# Shaping a minibinder against an HCP-like protein

Our target is an HCP-like protein from Rhizophagus irregularis, possibly a single domain of it.

Target sequence: MYTADLGHNKAQYNLALMYKDGEGVEKDYNKTFEFSKRSAEGKYYRGVLQLGICYYEGIGTSVNKQKGYELIQEAKILEKRRTK

Starting design, an 87-residue minibinder: MISVEELLEKSDFSPEVKEQARELLRRNYGDNISESDLFVAELAARYIARYFEATGKLPDLSSDPLLSNMSSNPSALQKAYDALEDQ

Predicted complex (target, then binder):
Amino acid sequence: MYTADLGHNKAQYNLALMYKDGEGVEKDYNKTFEFSKRSAEGKYYRGVLQLGICYYEGIGTSVNKQKGYELIQEAKILEKRRTK
Amino acid sequence: MISVEELLEKSDFSPEVKEQARELLRRNYGDNISESDLFVAELAARYIARYFEATGKLPDLSSDPLLSNMSSNPSALQKAYDALEDQ
């Protein structure tokens, strides 16, 4: 399951970073949030953590520091299960 | 609020990592960490652990730019964590 979908979720995470940093595209925090959310829905641990950062800093969403902390806890669990 | 000791006791970090994380967190927050600071505190501890795993050494709390002034810097901590993971 995760092996077949992993490349897609990693690509969504990389897109989130591109829009956050403006790498090759104009910065767009709404797209940062959207792609972070899609990657997190696929349970890619870096995507889950990136979504947590979005909530913690208010990137493309309203600030929600408790949600951010909950997401870093989930990312820790997923990281232990990860395929590199 | 959660105490620094309670946060570290619940972690599965190695003793070396816990000791340095304890020093870092007490320097920045004292004995207790507010709810608004828990995310950054946890992320900084994760970075210390990953640094130790990747290099066999603990980071220098006074010279590491992510740890010497770590308030409100979760994006930089995550980026550095990912770079160490990708080595």

Every structure and outcome here is a computer's prediction, and none is a laboratory measurement.

The binder docks mainly through two helices. On helix 3, F39 lies among the target's L49, G52, I53, Y56, G68 and I72, while E42 and R46 pair with the target's K76 and E79. Helix 4 runs from the target's Y56 and E57 to its Y13, R46 and R82. From a loop, the binder's D12 reaches the target's K80.

Each mutant is made from, and compared with, the best design so far, which we call the template.

## 1. D82E

How should D82E rank against the starting design? Above it in predicted binding, so this mutant becomes the template.

On helix 4, the aspartate hydrogen-bonds to the target's Y13 and forms a salt bridge with the target's R46. Glutamate, one carbon longer, keeps the Y13 bond and still rests against that arginine, but trades the salt bridge for a backbone hydrogen bond. Elsewhere, the binder's Q78 gains a hydrogen bond to the target's Q50, and its L43 loses touch with the target's L49. The extra reach may let the helix settle more comfortably.

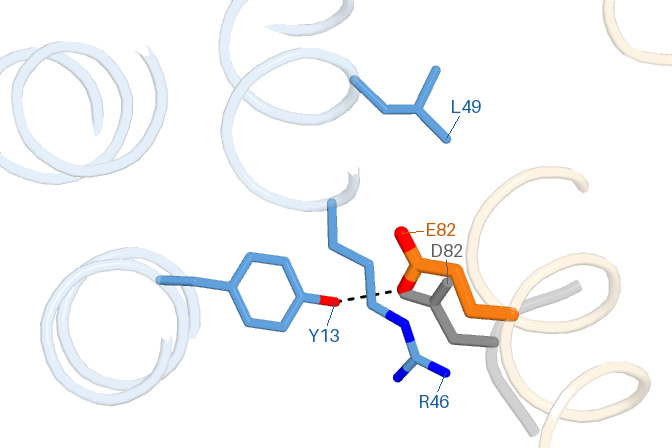
D82E beside the target's Y13, R46 and L49, with the old side chain in gray, the new one in orange and target residues in blue. Dashes in these pictures mark polar contacts in a single prediction; the discussion ignores those that don't recur across predictions.

## 2. Q78D

Does Q78D make the binder less sticky? Yes, it is predicted to be less sticky, and we keep the template.

This helix 4 glutamine lies against the target's L49 and I53 and hydrogen-bonds to its Q50. Aspartate keeps the packing but loses the bond. Other contacts shift too: the binder's E82 gains a salt bridge to the target's R46, while its R50 loses one to the target's E79. A plausible cost is placing a charge against hydrophobic side chains, which cannot replace the water it gives up.

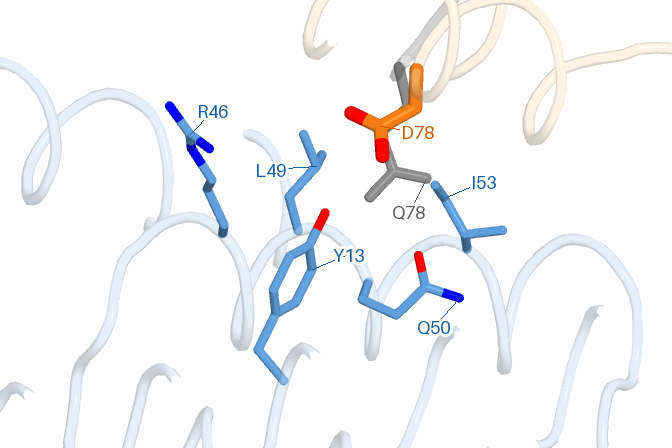
Q78D with the target's L49, Q50 and I53.

## 3. L43V

Which binds more strongly, L43V or the template? The mutant, by a wide predicted margin, and it becomes the new template.

Leucine on helix 3 packs against the target's I72, which the smaller valine only grazes. Meanwhile the binder's F39 gains contact with the target's L49, and E82 swaps its backbone bond for a salt bridge with the target's R46. The bond from the binder's Q78 to the target's Q50 disappears. Perhaps less bulk lets the neighboring phenylalanine seat better, though the contacts do not fully explain so large a gain.

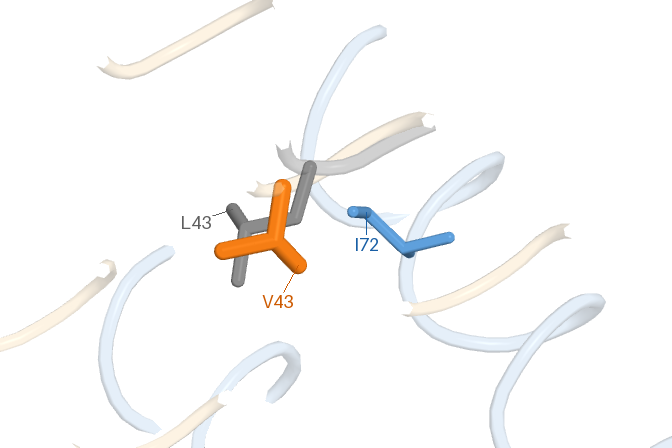
L43V next to the target's I72.

## 4. D37N

Would you expect D37N to destabilize the complex? No, predicted stability is about the same, and the mutation is not carried forward.

Both side chains on helix 3 merely brush the target's Y56. With so little contact, removing the charge seems to matter little.

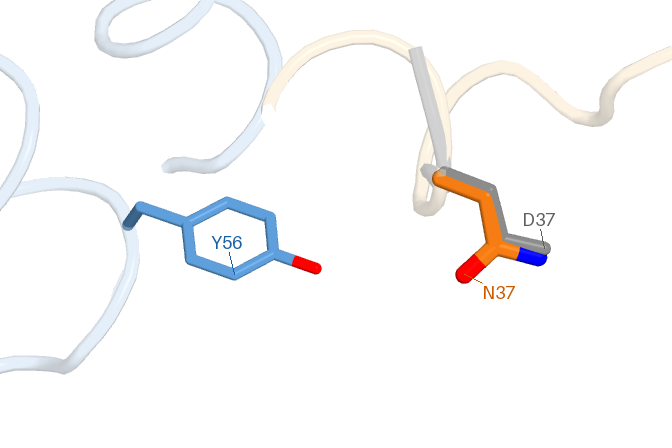
D37N near the target's Y56.

## 5. F39K

How does F39K compare with the template? It probably underperforms badly, so phenylalanine stays.

The ring on helix 3 fills a largely hydrophobic pocket formed by the target's L49, G52, I53, Y56, G68 and I72. Glycines have no side chain, which leaves room for a ring to lie close to the target's helices. With lysine, no reliable docking emerges, so we have no new contacts to read. A flexible, charged chain presumably suits this pocket poorly.

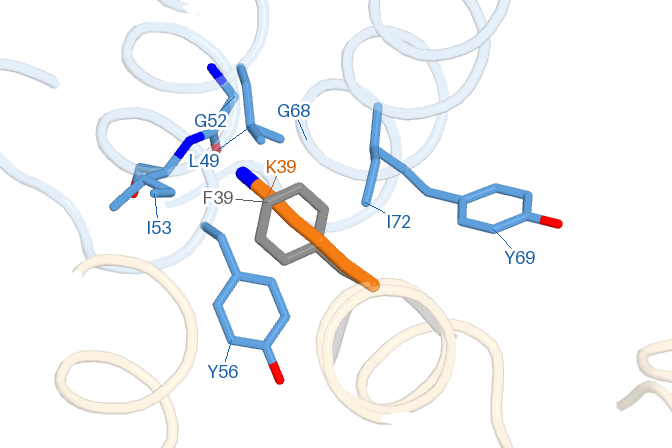
F39K laid onto the template's pose, among the target's L49, I53, Y56 and I72.

## 6. F39Y

Should F39Y leave binding intact, or change it? It changes predicted binding greatly for the worse, and the template stands.

Tyrosine keeps the ring and adds only a hydroxyl, yet the binder's placement becomes uncertain. The pocket around the target's G52 and G68 may offer that hydroxyl neither room nor a hydrogen-bonding partner.

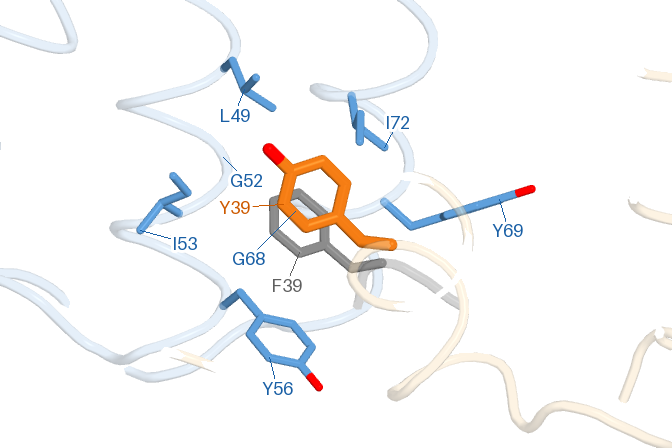
F39Y laid onto the template's pose, with the target's G52, Y56, G68 and I72.

## 7. D12W

Where should D12W rank? Far below the template in predicted binding, so we set it aside.

The loop aspartate forms a salt bridge with the target's K80. Tryptophan leans on that lysine but cannot pair with its charge, and the binder's R46 also loses contact with the target's I72. At this spot, charge pairing appears to be worth more than added hydrophobic surface.

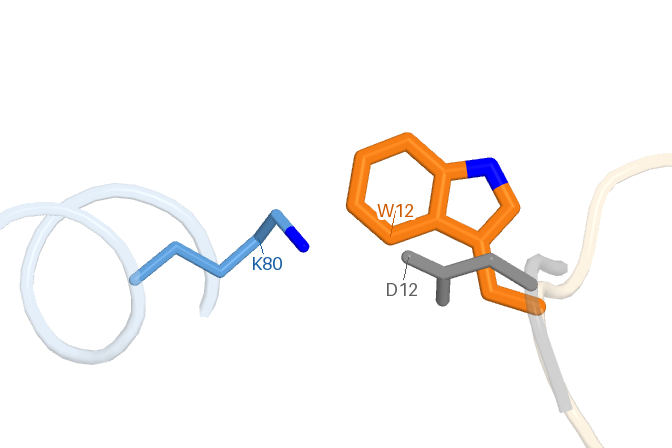
D12W beside the target's K80.

## 8. Q78D

With L43V now in the template, does Q78D make the binder less sticky? Yes, far less in the prediction, and glutamine is retained.

Here the glutamine rests on the target's L49 and I53, and the aspartate mutant has no dependable docked structure. This template already lacks the bond to the target's Q50, so losing that bond cannot be the whole explanation. A short, charged side chain against a hydrophobic patch would account for both results.

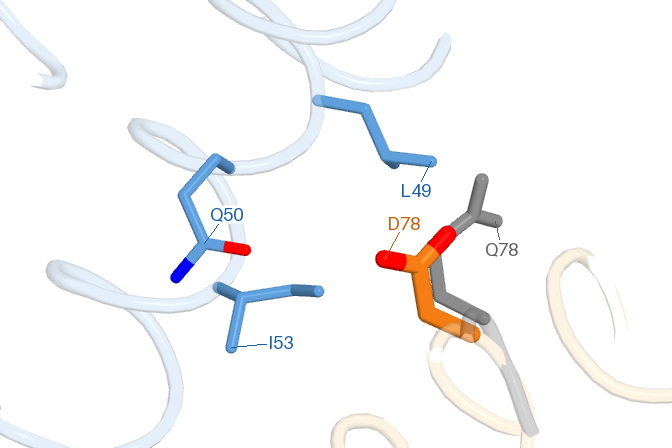
Q78D with the target's L49, Q50 and I53.

## 9. F39W

Which holds the target more tightly, F39W or the template? The template is predicted to bind far more strongly, and it stays.

Tryptophan offers more aromatic surface than phenylalanine, but yields no trustworthy binding arrangement. Its double ring is probably too large for the space between the target's I53, Y56 and I72.

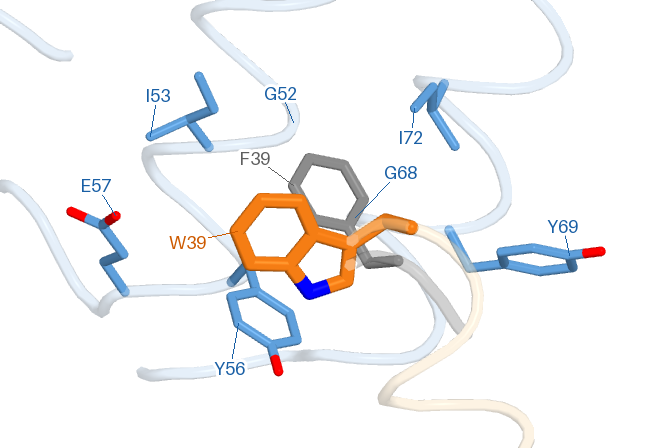
F39W laid onto the template's pose, among the target's I53, Y56, Y69 and I72.

## 10. S75Y

Would you expect S75Y to destabilize the complex? No, the complex is predicted to be more stable, and this mutant becomes the template.

Serine on helix 4 hydrogen-bonds to the target's K20 and E57. Tyrosine gives up those bonds, spreads against the target's L17, K20, D21 and Q50, and hydrogen-bonds to D21. This mixed surface seems to suit a ring with a polar tip: the ring covers nonpolar atoms while the hydroxyl finds a partner.

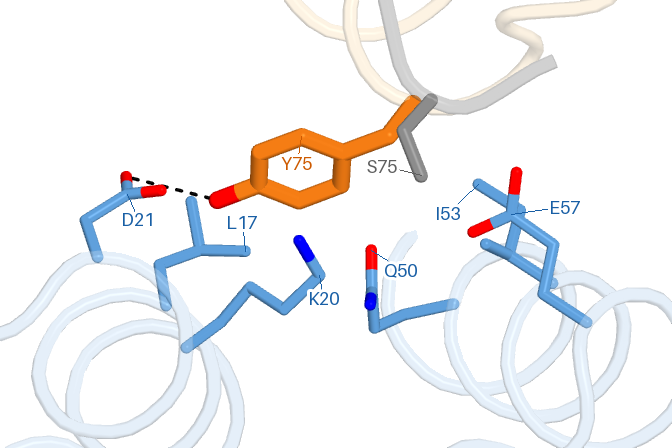
S75Y with the target's L17, K20, D21, Q50 and E57.

## 11. E85K

How does E85K measure up? It probably falls far short of the template, so glutamate stays.

Near the end of helix 4, the glutamate forms salt bridges with the target's R46 and R82, and both packs against and hydrogen-bonds to its Y45. It also sits near the target's E79, a like charge that might seem to invite lysine. Yet the mutant cannot be placed with confidence. Repulsion from the arginines likely outweighs any relief.

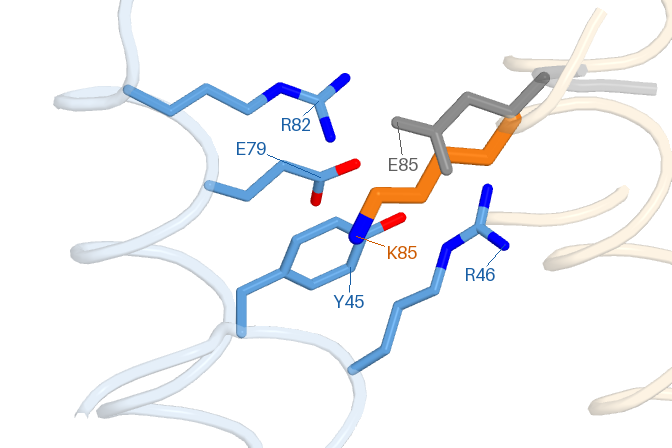
E85K laid onto the template's pose, near the target's Y45, R46, E79 and R82.

## 12. E82D

Does E82D leave binding intact, or change it? Predicted binding changes for the worse, and we keep glutamate.

Aspartate retains the hydrogen bond to the target's Y13 and the packing on its R46, and even adds a salt bridge to that arginine. However, the binder's E85 no longer packs on the target's Y45, and the binder's R46 leaves the target's K76. As with the first mutant, the longer side chain is favored, perhaps because it positions the rest of the interface better. An extra salt bridge does not guarantee a better design.

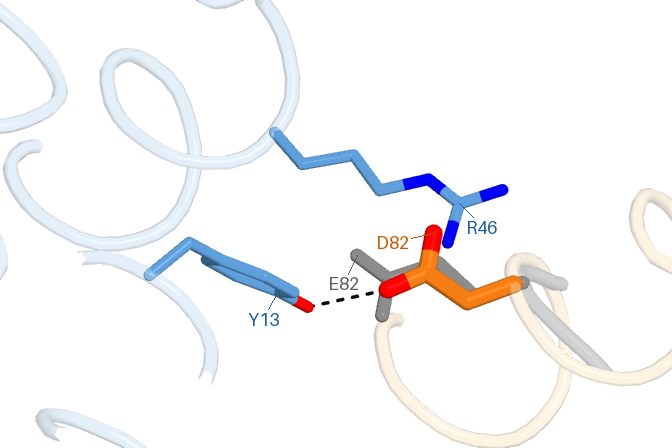
E82D beside the target's Y13 and R46.

## 13. S72N

How should S72N rank? About level with the template in predicted binding, so it is not adopted.

This loop position makes only glancing contact with the target's E57, whether serine or asparagine occupies it. Exchanging small polar residues at the fringe apparently changes little.

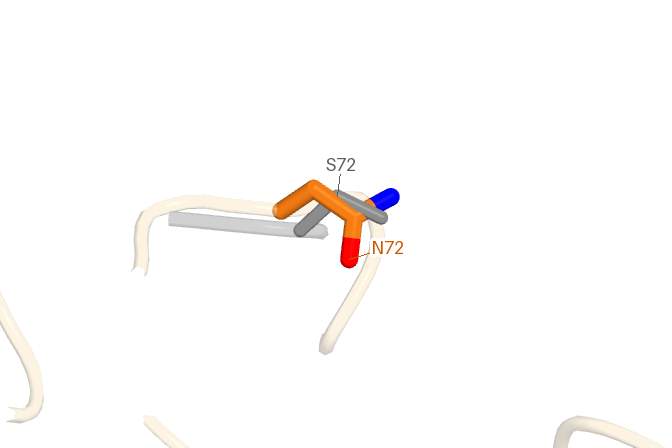
S72N, with no target residue close enough to be drawn.

## 14. E85H

Is the binder less sticky with E85H? Yes, it is predicted to be much less sticky, and the template is unchanged.

No convincing complex emerges. Histidine is mostly neutral, so it should neither repel the target's R46 and R82 strongly nor replace glutamate's salt bridges to them. Taken with the lysine result, this suggests that the negative charge itself matters.

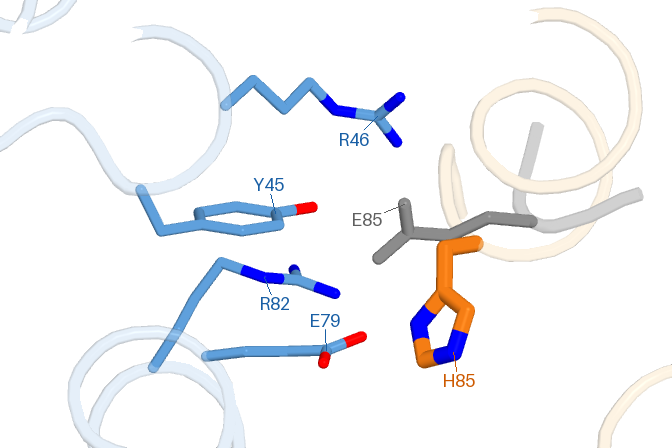
E85H with the target's Y45, R46, E79 and R82.

## 15. Y75I

Which binds more strongly, Y75I or the template? The template, by a large computed margin, so tyrosine remains.

Isoleucine has no ring to lay across the target's L17 and K20 and no hydroxyl for its D21, and the docking becomes uncertain. Serine did dock here, so a ring is not essential. A branched, wholly nonpolar side chain may simply sit badly among these mostly polar neighbors.

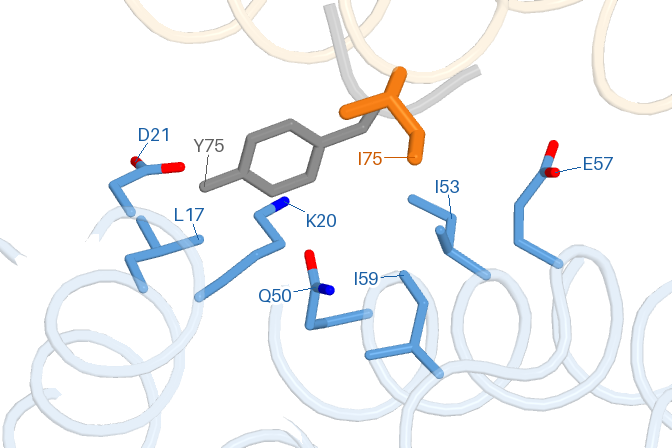
Y75I among the target's L17, K20, D21, Q50 and E57.

## 16. F39H

Would F39H destabilize the complex? Yes, severely according to the prediction, and it is dropped.

Histidine is flat like phenylalanine, but smaller and polar, and it gives no reliable placement on the target. It would probably underfill the pocket and bury nitrogen atoms against the target's L49, I53 and I72.

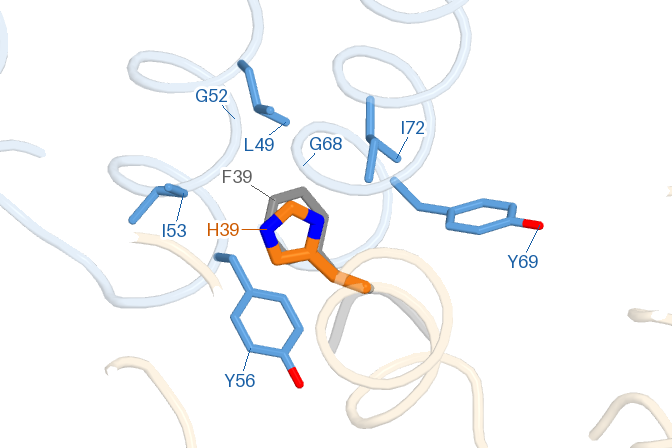
F39H laid onto the template's pose, with the target's L49, I53, Y56 and I72.

## 17. E42P

How does E42P fare against the template? It probably does far worse, and we keep the template.

The glutamate lies against the target's Y69 and forms a salt bridge with its K76. With proline, the bound arrangement is left in doubt. Proline removes the charge and, lacking a backbone NH, may also distort helix 3 one turn from the binder's F39. This mutant cannot separate those effects.

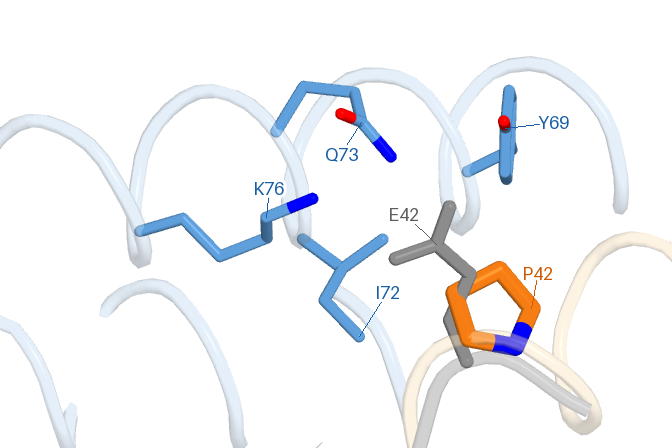
E42P laid onto the template's pose, near the target's Y69, I72, Q73 and K76.

## 18. F39I

Should F39I preserve binding, or change it? Predicted binding changes sharply for the worse, so the mutation is not kept.

Isoleucine still touches the target's I53, Y56 and I72, but no longer reaches its L49, G52 or G68. The binder's L38 and V40 come away from the target's Y69 and Y56 respectively, and the backbone hydrogen bond to Y56 passes from the binder's S36 to its E35. Hydrophobicity alone seems insufficient without phenylalanine's shape and reach.

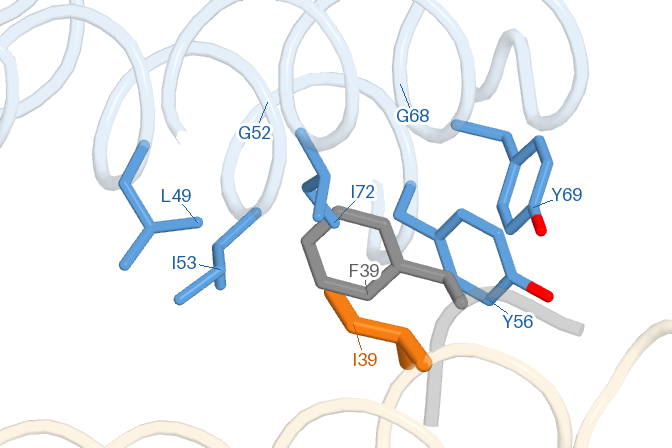
F39I among the target's L49, G52, I53, Y56, G68 and I72.

## What this target wants

The best design carries L43V, S75Y and D82E. It is predicted to bind far better than the starting design, with a confidently modelled interface.

Final design: MISVEELLEKSDFSPEVKEQARELLRRNYGDNISESDLFVAEVAARYIARYFEATGKLPDLSSDPLLSNMSSNPYALQKAYEALEDQ

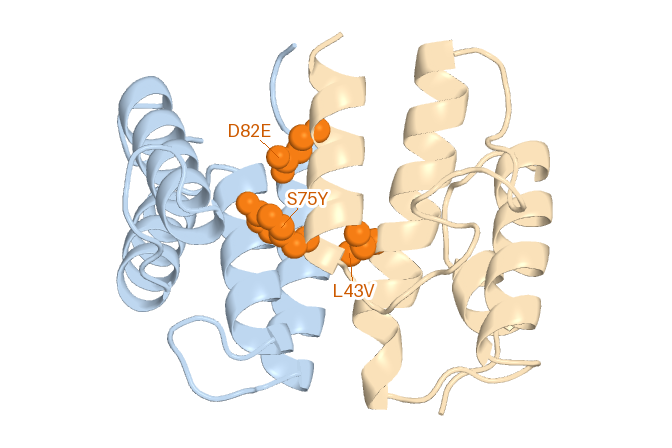
The final complex, with the target in pale blue, the binder in pale orange and the side chains that differ from the start as orange spheres.

On helix 3, the predictions favor phenylalanine at 39, filling the pocket lined by the target's L49, G52, I53, Y56, G68 and I72. Every replacement tried, whether larger, smaller, more polar or charged, fares far worse. Beside it, they favor valine over leucine at 43, and glutamate over proline at 42, facing the target's K76.

On helix 4, they favor tyrosine at 75 for the mixed surface around the target's L17 and D21, and neutral glutamine at 78 over its L49 and I53. They also favor acidic side chains facing the target's basic ones: glutamate at 82 by its Y13 and R46, glutamate at 85 by its R46 and R82, and the loop aspartate at 12 by its K80.

The predictions argue against removing the negative charge at 12 or 85, shortening the glutamate at 82, and placing aspartate at 78 or isoleucine at 75. Conservative changes at the fringe positions 37 and 72 make little predicted difference.